# Shaping a nanobody against a nuclear transport factor 2 family protein

The starting design is a nanobody that sits on its target, a nuclear transport factor 2 family protein from Actinomycetes, mainly through a hydrophobic stretch of CDR3.

Target sequence: MTVAEHTTGRFPAEAAVARYFAAIAGRDALAWAENFAADGRSEDPVGGEPVVGREALRAFQQGIFDAFPVMSLRPVTHYYGGHQAAVTWTGHVEADGRGADFDGVNTYEVGADGLIIRQKAFWDMAGVQQQLSQA

Starting design: QVQLQESGGGLVQPGGSLRLSCAASGFTFSYKYMYWVRQAPEKGLEWVSTINHDGSQKYYKESVKGRFTVSRDNAKNTLYLQMNSLKPEDAAQYYCATSHNILMILISAYRGQGTQVTVSS

The predicted pose of the binder on its target:
Amino acid sequence: MTVAEHTTGRFPAEAAVARYFAAIAGRDALAWAENFAADGRSEDPVGGEPVVGREALRAFQQGIFDAFPVMSLRPVTHYYGGHQAAVTWTGHVEADGRGADFDGVNTYEVGADGLIIRQKAFWDMAGVQQQLSQA
Amino acid sequence: QVQLQESGGGLVQPGGSLRLSCAASGFTFSYKYMYWVRQAPEKGLEWVSTINHDGSQKYYKESVKGRFTVSRDNAKNTLYLQMNSLKPEDAAQYYCATSHNILMILISAYRGQGTQVTVSS
């Protein structure tokens, strides 16, 4: 008998959230994108152009990795409700002698198959751009 | 494919005004965050302003707040920068920009050829 299969209170979205941050930590854009449904979408930040579908998602995430040799995104507080989650996080990026520290909140909607249908990110884009404009 | 063409630069006295335009083609303009960046001689590329896809959110480098206004006309695929109270430190080549990732506008973004702003002092 395994403890994981008998753990009460486990939420369906937990594994998808864990895979989301693990793929970023490993700089694995393919694994990151394959964690989404085939027509899954990312809004990052909310209010901008959504990225839809696995190839667009992979290219989007790979572009970030290519641009930022130093990048981290660390989850802080997790809130789960069934197939949905909200996760606060802290982030750091560096490139070309420029860097930014920022924080935000991600929300996730996860399908019955355990894959992300929608992910949204809320963060202060202007504050980050101001930091990146300082050498 | 992505094409951006800046215009409206020129020579102005300190305290003067200029209005820059950026004509966009080769992508869906109304889906994209747009940016103004500038480069002075012997300096790196500097972020100036950001506008989201529908113009509801506008952001400015601190030194230009209150003097510059970014706007867009999605029906004309055109981005604008109204520059008032120009100072010698605003003299630069100005570029409009877009990127598939908004974090990369200073590192890797589509930019036009730029338009020169010169402030006589």
């Amino acid at each position: 008998m395994t403890v994981a299969e008998h753990t009460t209170g486990r939420f369906p979205a937990e594994a998808a959230v864990a895979r989301y941050f693990a793929a970023i930590a490993g700089r694995d854009a393919l694994a990151w994108a394959e964690n989404f449904a085939a027509d899954g979408r990312s809004e990052d930040p909310v209010g901008g152009e959504p990225v839809v579908g696995r190839e667009a998602l992979r290219a989007f995430q790979q572009g970030i990795f290519d641009a930022f040799p130093v990048m981290s995104l660390r989850p802080v507080t997790h809130y789960y409700g069934g197939h949905q989650a909200a996760v606060t996080w802290t982030g750091h990026v560096e490139a070309d002698g420029r860097g930014a520290d920022f924080d935000g909140v991600n929300t996730y909607e996860v399908g019955a198959d355990g894959l992300i249908i929608r992910q949204k990110a809320f963060w202060d884009m202007a504050g980050v751009q101001q930091q990146l404009s300082q050498a | 494919q992505v094409q951006l063409q800046e215009s409206g630069g020129g020579l102005v006295q300190p305290g003067g005004s200029l209005r820059l335009s950026c004509a966009a083609s080769g992508f869906t303009f109304s889906y994209k965050y747009m940016y103004w960046v500038r480069q002075a001689p012997e300096k790196g590329l500097e972020w100036v302003s950001t506008i989201n896809h529908d113009g509801s959110q506008k952001y400015y480098k601190e030194s230009v707040k209150g003097r510059f206004t970014v706007s867009r006309d999605n029906a004309k695929n055109t981005l604008y920068l109204q520059m008032n109270s120009l100072k010698p430190e605003d003299a630069a080549q100005y570029y409009c920009a877009t990127s598939h990732n908004i974090l990369m506008i200073l590192i890797s973004a589509y930019r036009g050829q730029g338009t020169q702003v010169t402030v006589s002092s």

Residues are numbered sequentially along each chain, without an antibody scheme. In CDR3, Ile102 and Leu103 meet target Trp123, Leu103 and Ile107 share target Phe68, and Leu106 rests on target Leu132 and Ser133. Around this core, binder Tyr33 touches target Gly48, Tyr59 touches target Met125, and framework residues Leu45 and Trp47 reach target Arg98 and Gln129.

All structures and outcomes here are computed, and none has been measured in the laboratory. Each variant is compared with the working design, the best one so far.

## 1. Tyrosine 33 to lysine and isoleucine 102 to valine

This pair ranks worse than the starting design. Binder Tyr33 had covered target Gly48, and Ile102 had lain against target Trp123 and Met125, but the variant cannot be placed reliably. Both replacements remove packing surface, so either could be responsible.

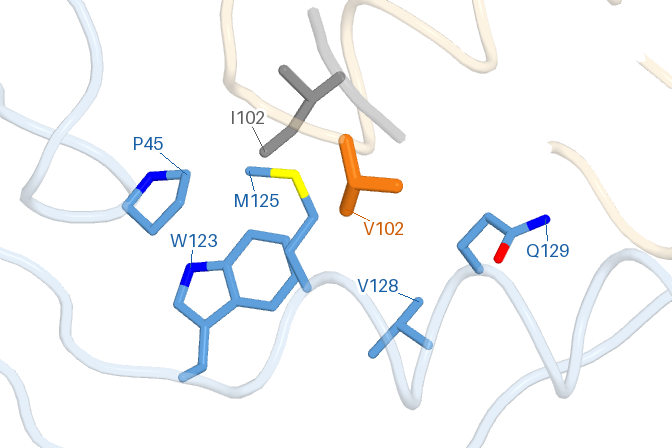
Isoleucine 102 to valine near target Trp123, Met125 and Gln129, with the old side chain gray, the new one orange and target residues blue. In every panel, a dashed line is a polar contact in that particular model; the text goes by what most predictions agree on, which may be fewer bonds.

## 2. Isoleucine 102 to proline

Proline scores far above isoleucine, and this becomes the working design. It keeps the contacts with target Trp123 and Met125 and the backbone hydrogen bond to Gln129, while also reaching target Pro45. Its compact ring restricts the backbone, which may hold CDR3 in a shape that suits this nonpolar patch.

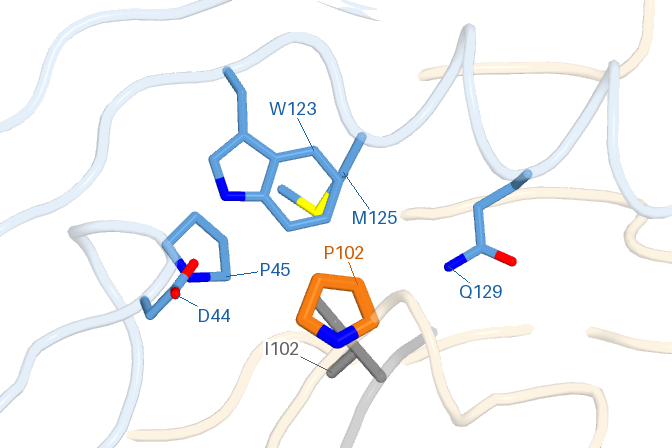
Isoleucine 102 to proline, beside target Pro45, Trp123, Met125 and Gln129.

## 3. Isoleucine 107 to methionine

The replacement is predicted to be tolerated, with no clear gain, so isoleucine stays. Methionine still meets target Phe68 and extends to Ala95. The site seems to accept either a branched or a flexible hydrophobic chain.

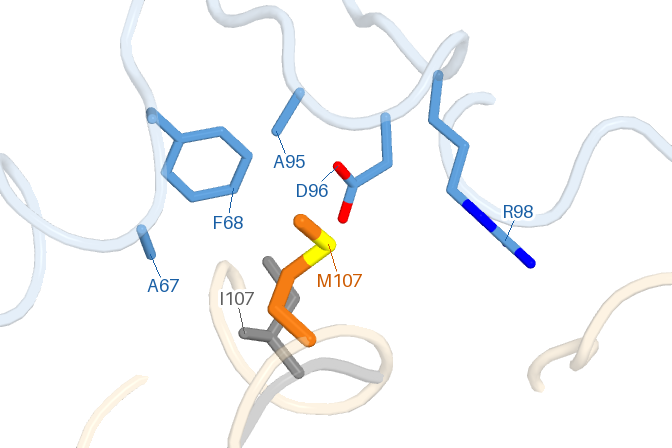
Isoleucine 107 to methionine, near target Ala67, Phe68 and Ala95.

## 4. Methionine 104 to tryptophan

This design ranks far worse. Methionine lies against Ala67 on a target helix, whereas the tryptophan variant finds no convincing position on the target. A rigid double ring is probably hard to accommodate so close to the helix.

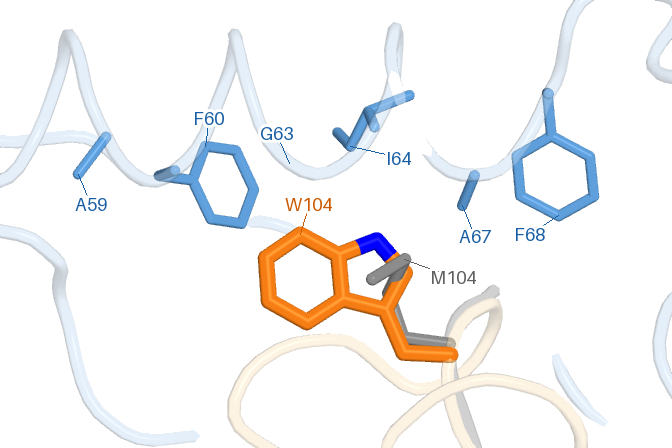
Methionine 104 to tryptophan, with target Gly63, Ile64 and Ala67.

## 5. Proline 102 to leucine

Leucine is predicted to be severely damaging. Proline's fit against target Pro45, Trp123 and Met125 gives way to an uncertain placement of the whole binder. Since leucine and isoleucine both fall well short of proline, hydrophobicity alone appears insufficient here.

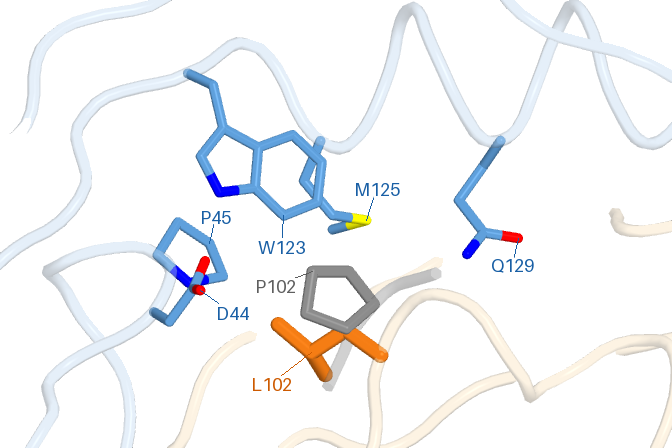
Proline 102 to leucine, near target Pro45, Trp123 and Met125.

## 6. Lysine 32 to arginine

Arginine scores about level with lysine and is not carried forward. Lysine only grazes target Glu49, while arginine forms a salt bridge with it. Pairing charges costs them some of their contact with water, which may cancel the benefit.

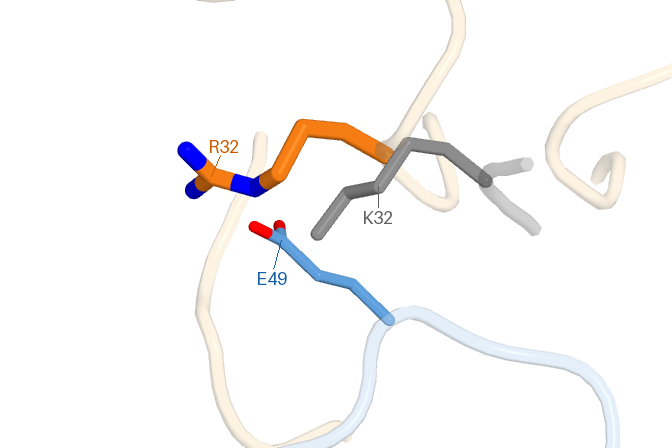
Lysine 32 to arginine, beside target Glu49.

## 7. Isoleucine 107 to proline

The variant scores far below the working design. Position 107 leaves target Phe68 without finding another stable partner, and the binder shifts. Its Pro102 gains target Phe60, but Tyr33 loses target Gly47, Trp47 loses target Ala126, and Leu45 loses its backbone hydrogen bond to target Arg98. Proline probably both shortens a useful hydrophobic side chain and distorts the loop.

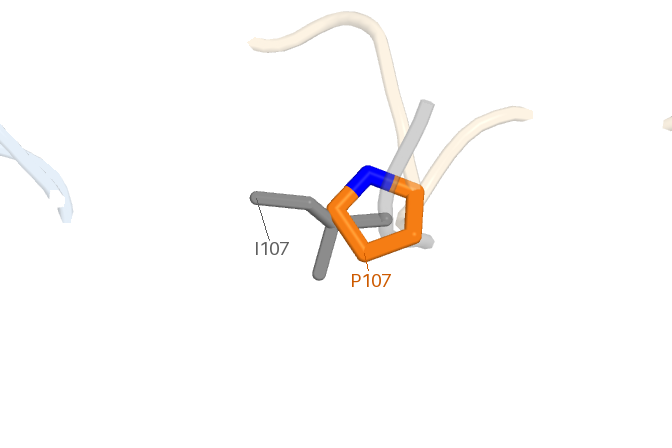
Isoleucine 107 to proline, with the earlier binder overlaid on the variant's pose.

## 8. Leucine 106 to phenylalanine and serine 108 to lysine

Together these rank better, and both enter the working design. Phenylalanine retains leucine's contacts with target Leu132 and Ser133 and adds Arg98, whose flat charged group can suit an aromatic neighbour. Lysine reaches target Asp66 and Ala67, where serine had no lasting contact, and its charge may complement the aspartate.

Elsewhere, binder Trp47 and Thr50 gain hydrogen bonds to target Gln129, and Asn52 gains one to the backbone of target Gly47, although Pro102 loses target Trp123. The improvement cannot be assigned to either replacement alone.

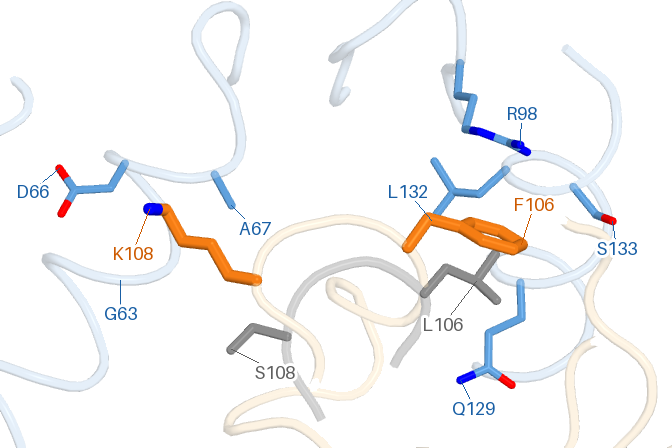
Leucine 106 to phenylalanine and serine 108 to lysine, with target Asp66, Ala67, Arg98, Leu132 and Ser133.

## 9. Proline 102 to tryptophan

Tryptophan ranks far worse. Proline had nestled against target Pro45 and Met125, and no dependable complex emerges after the change. Added bulk and the loss of backbone restraint are both plausible causes.

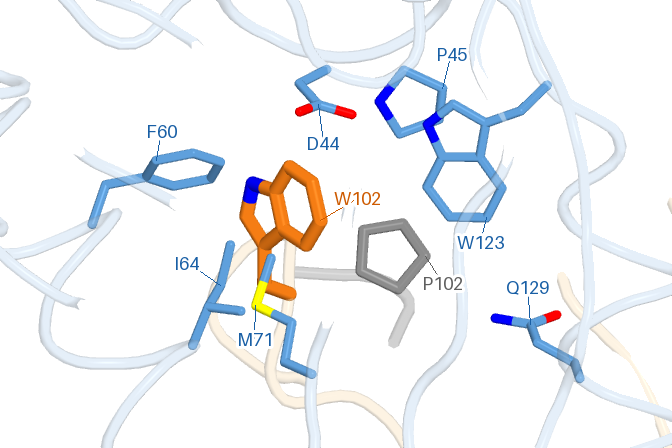
Proline 102 to tryptophan, overlaid on the earlier design's pose near target Pro45, Phe60, Ile64 and Trp123.

## 10. Tyrosine 31 to arginine and proline 102 to serine

The combination is predicted to be strongly damaging. Arginine keeps tyrosine's contact with target Glu49 and adds a salt bridge. Serine retains target Met125 and the backbone bond to Gln129 but loses Pro45. Binder Trp47 and Thr50 also lose their hydrogen bonds to target Gln129, and Trp47 its backbone bond to target Ser133. Earlier results make the loss of proline the likelier cause, though this pair does not isolate it.

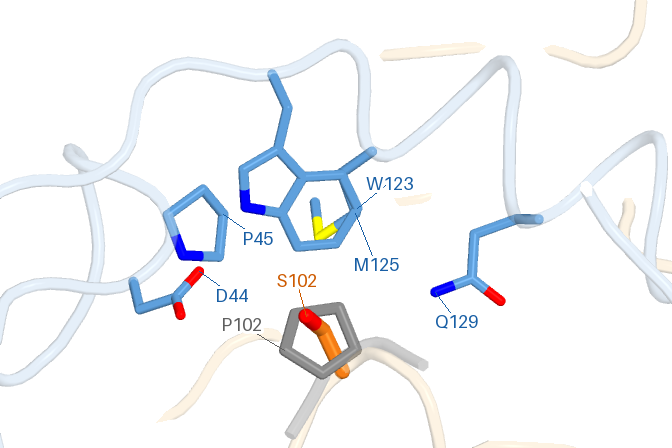
Proline 102 to serine, near target Pro45, Met125 and Gln129.

## 11. Tyrosine 35 to leucine

Leucine scores far below tyrosine. Either residue only brushes target Gln129, so direct contacts do not explain the drop. The losses lie elsewhere: binder Trp47 loses its backbone bond to target Ser133, Thr50 leaves target Met125, and Pro102 leaves target Pro45. Tyr35 may therefore brace the binder residues that do make contact.

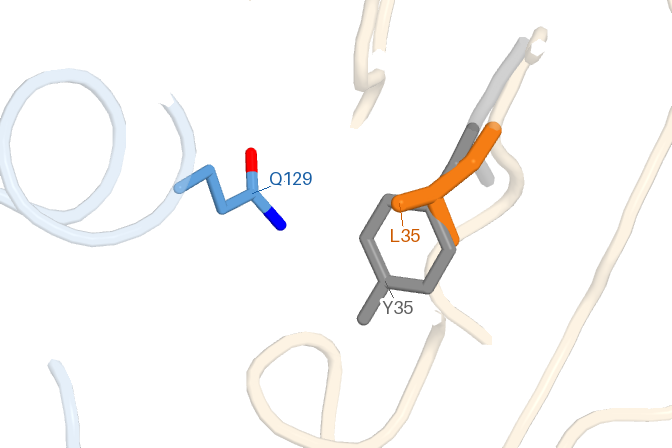
Tyrosine 35 to leucine, beside target Gln129.

## 12. Histidine 53 to tyrosine and isoleucine 105 to alanine

With these replacements the design ranks far worse. Binder His53 had hydrogen-bonded to the backbone of target Gly47 and rested on Gly48, while Ile105 had touched target Gln129. The variant's placement is too uncertain to interpret. Tyrosine may fit the glycine loop poorly, alanine may remove needed packing, or both.

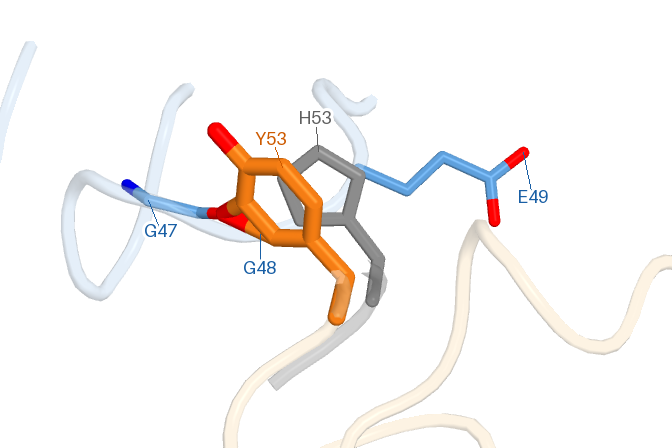
Histidine 53 to tyrosine, near target Gly47, Gly48 and Glu49.

## 13. Asparagine 101 to histidine

Histidine is predicted to be highly advantageous and joins the working design. It preserves asparagine's contacts with target Phe60 and Ile64, adds Trp123, and hydrogen-bonds to the backbone of Asp44. A ring that is both aromatic and polar seems well matched to a hydrophobic site with a backbone partner at its edge. Binder Leu45 also gains a bond between its backbone and that of target Gln134, while Met104 loses target Gly63 and Ile64.

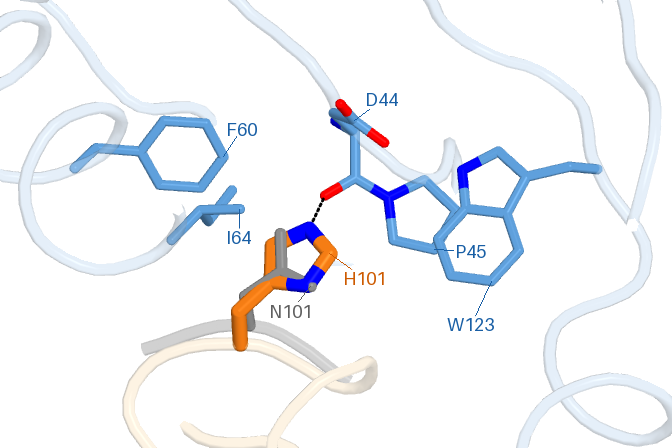
Asparagine 101 to histidine, among target Asp44, Phe60, Ile64 and Trp123.

## 14. Phenylalanine 106 to tyrosine

This design scores far below the working one. Both rings touch target Arg98, Leu132 and Ser133, so the local contacts offer no explanation. However, binder Leu45 loses its bond to target Gln134, and Trp47 loses target Ala126 and Gln130. Accommodating the hydroxyl may disturb the framework's fit.

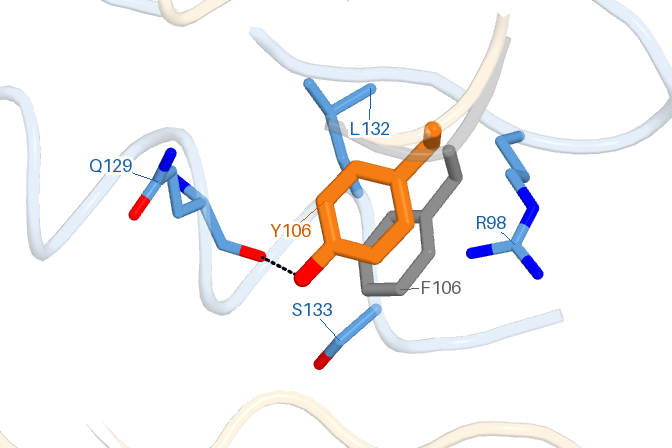
Phenylalanine 106 to tyrosine, with target Arg98, Leu132 and Ser133.

## 15. Tyrosine 33 to leucine and phenylalanine 106 to threonine

The pair ranks far worse. Leucine gives up tyrosine's packing and hydrogen bond at target Gly48, lying instead against Met125, Ala126 and Gln129. Threonine holds none of phenylalanine's contacts. The binder shifts, bringing its Tyr31 onto target Gly48 and Pro50 but breaking framework hydrogen bonds to target Gln129 and Gln134. Either lost ring may have helped set its orientation.

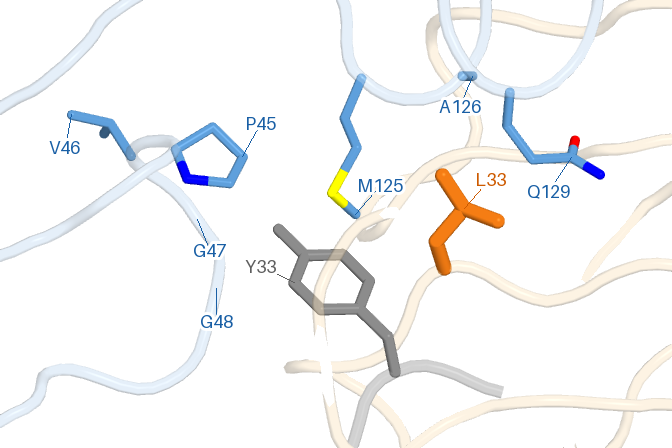
Tyrosine 33 to leucine, near target Gly48, Met125, Ala126 and Gln129.

## 16. Leucine 103 to aspartate

Aspartate is predicted to be very damaging. Leucine sits among target Phe68, Val93, Phe102 and Trp123, whereas the variant has no reliable docked arrangement. Burying a negative charge in this hydrophobic pocket is probably too costly.

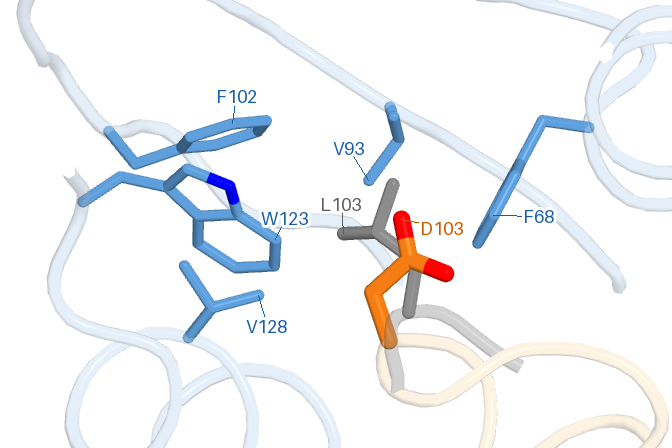
Leucine 103 to aspartate, with target Phe68, Val93, Phe102 and Trp123.

## The resulting design

Design 13 is the best overall and ranks far better than the start, with a confidently predicted interface. It carries asparagine 101 to histidine, isoleucine 102 to proline, leucine 106 to phenylalanine and serine 108 to lysine.

Final sequence: QVQLQESGGGLVQPGGSLRLSCAASGFTFSYKYMYWVRQAPEKGLEWVSTINHDGSQKYYKESVKGRFTVSRDNAKNTLYLQMNSLKPEDAAQYYCATSHHPLMIFIKAYRGQGTQVTVSS

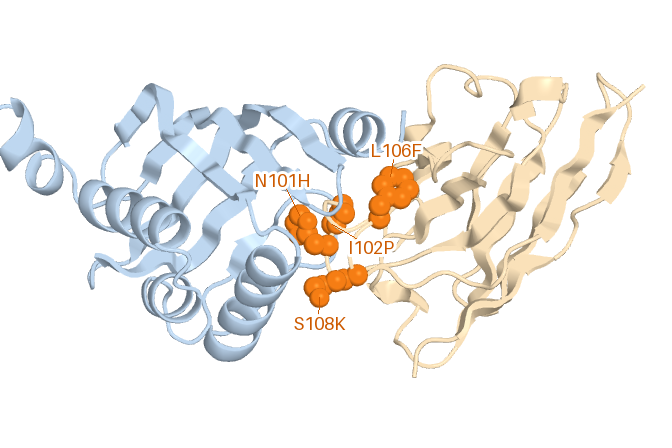
The whole final complex, with the target pale blue, the binder pale orange and side chains that differ from the start as orange spheres.

## What this target wants from a binder

The predictions favor a CDR3 closely shaped to the hydrophobic surface around target Trp123. Binder position 101 does better with histidine's polar ring, 102 with compact, rigid proline, and 103 with a hydrophobic side chain such as leucine. Position 107 accepts isoleucine or methionine, and Phe106 and Lys108 are favored as a pair.

Around this core, binder Tyr33, Asn52 and His53 hydrogen-bond to the target's glycine loop, Trp47 and Thr50 engage target Gln129, and Leu45 contributes backbone bonds. Tyr35 appears worth keeping as indirect support.

The predictions argue against replacing the binder's Pro102, and against aspartate at 103, tryptophan at 104, tyrosine at 106 or proline at 107. An added salt bridge to target Glu49 brings no evident gain. They favor snug packing and hydrogen bonds to the target backbone, with the framework contacts left intact.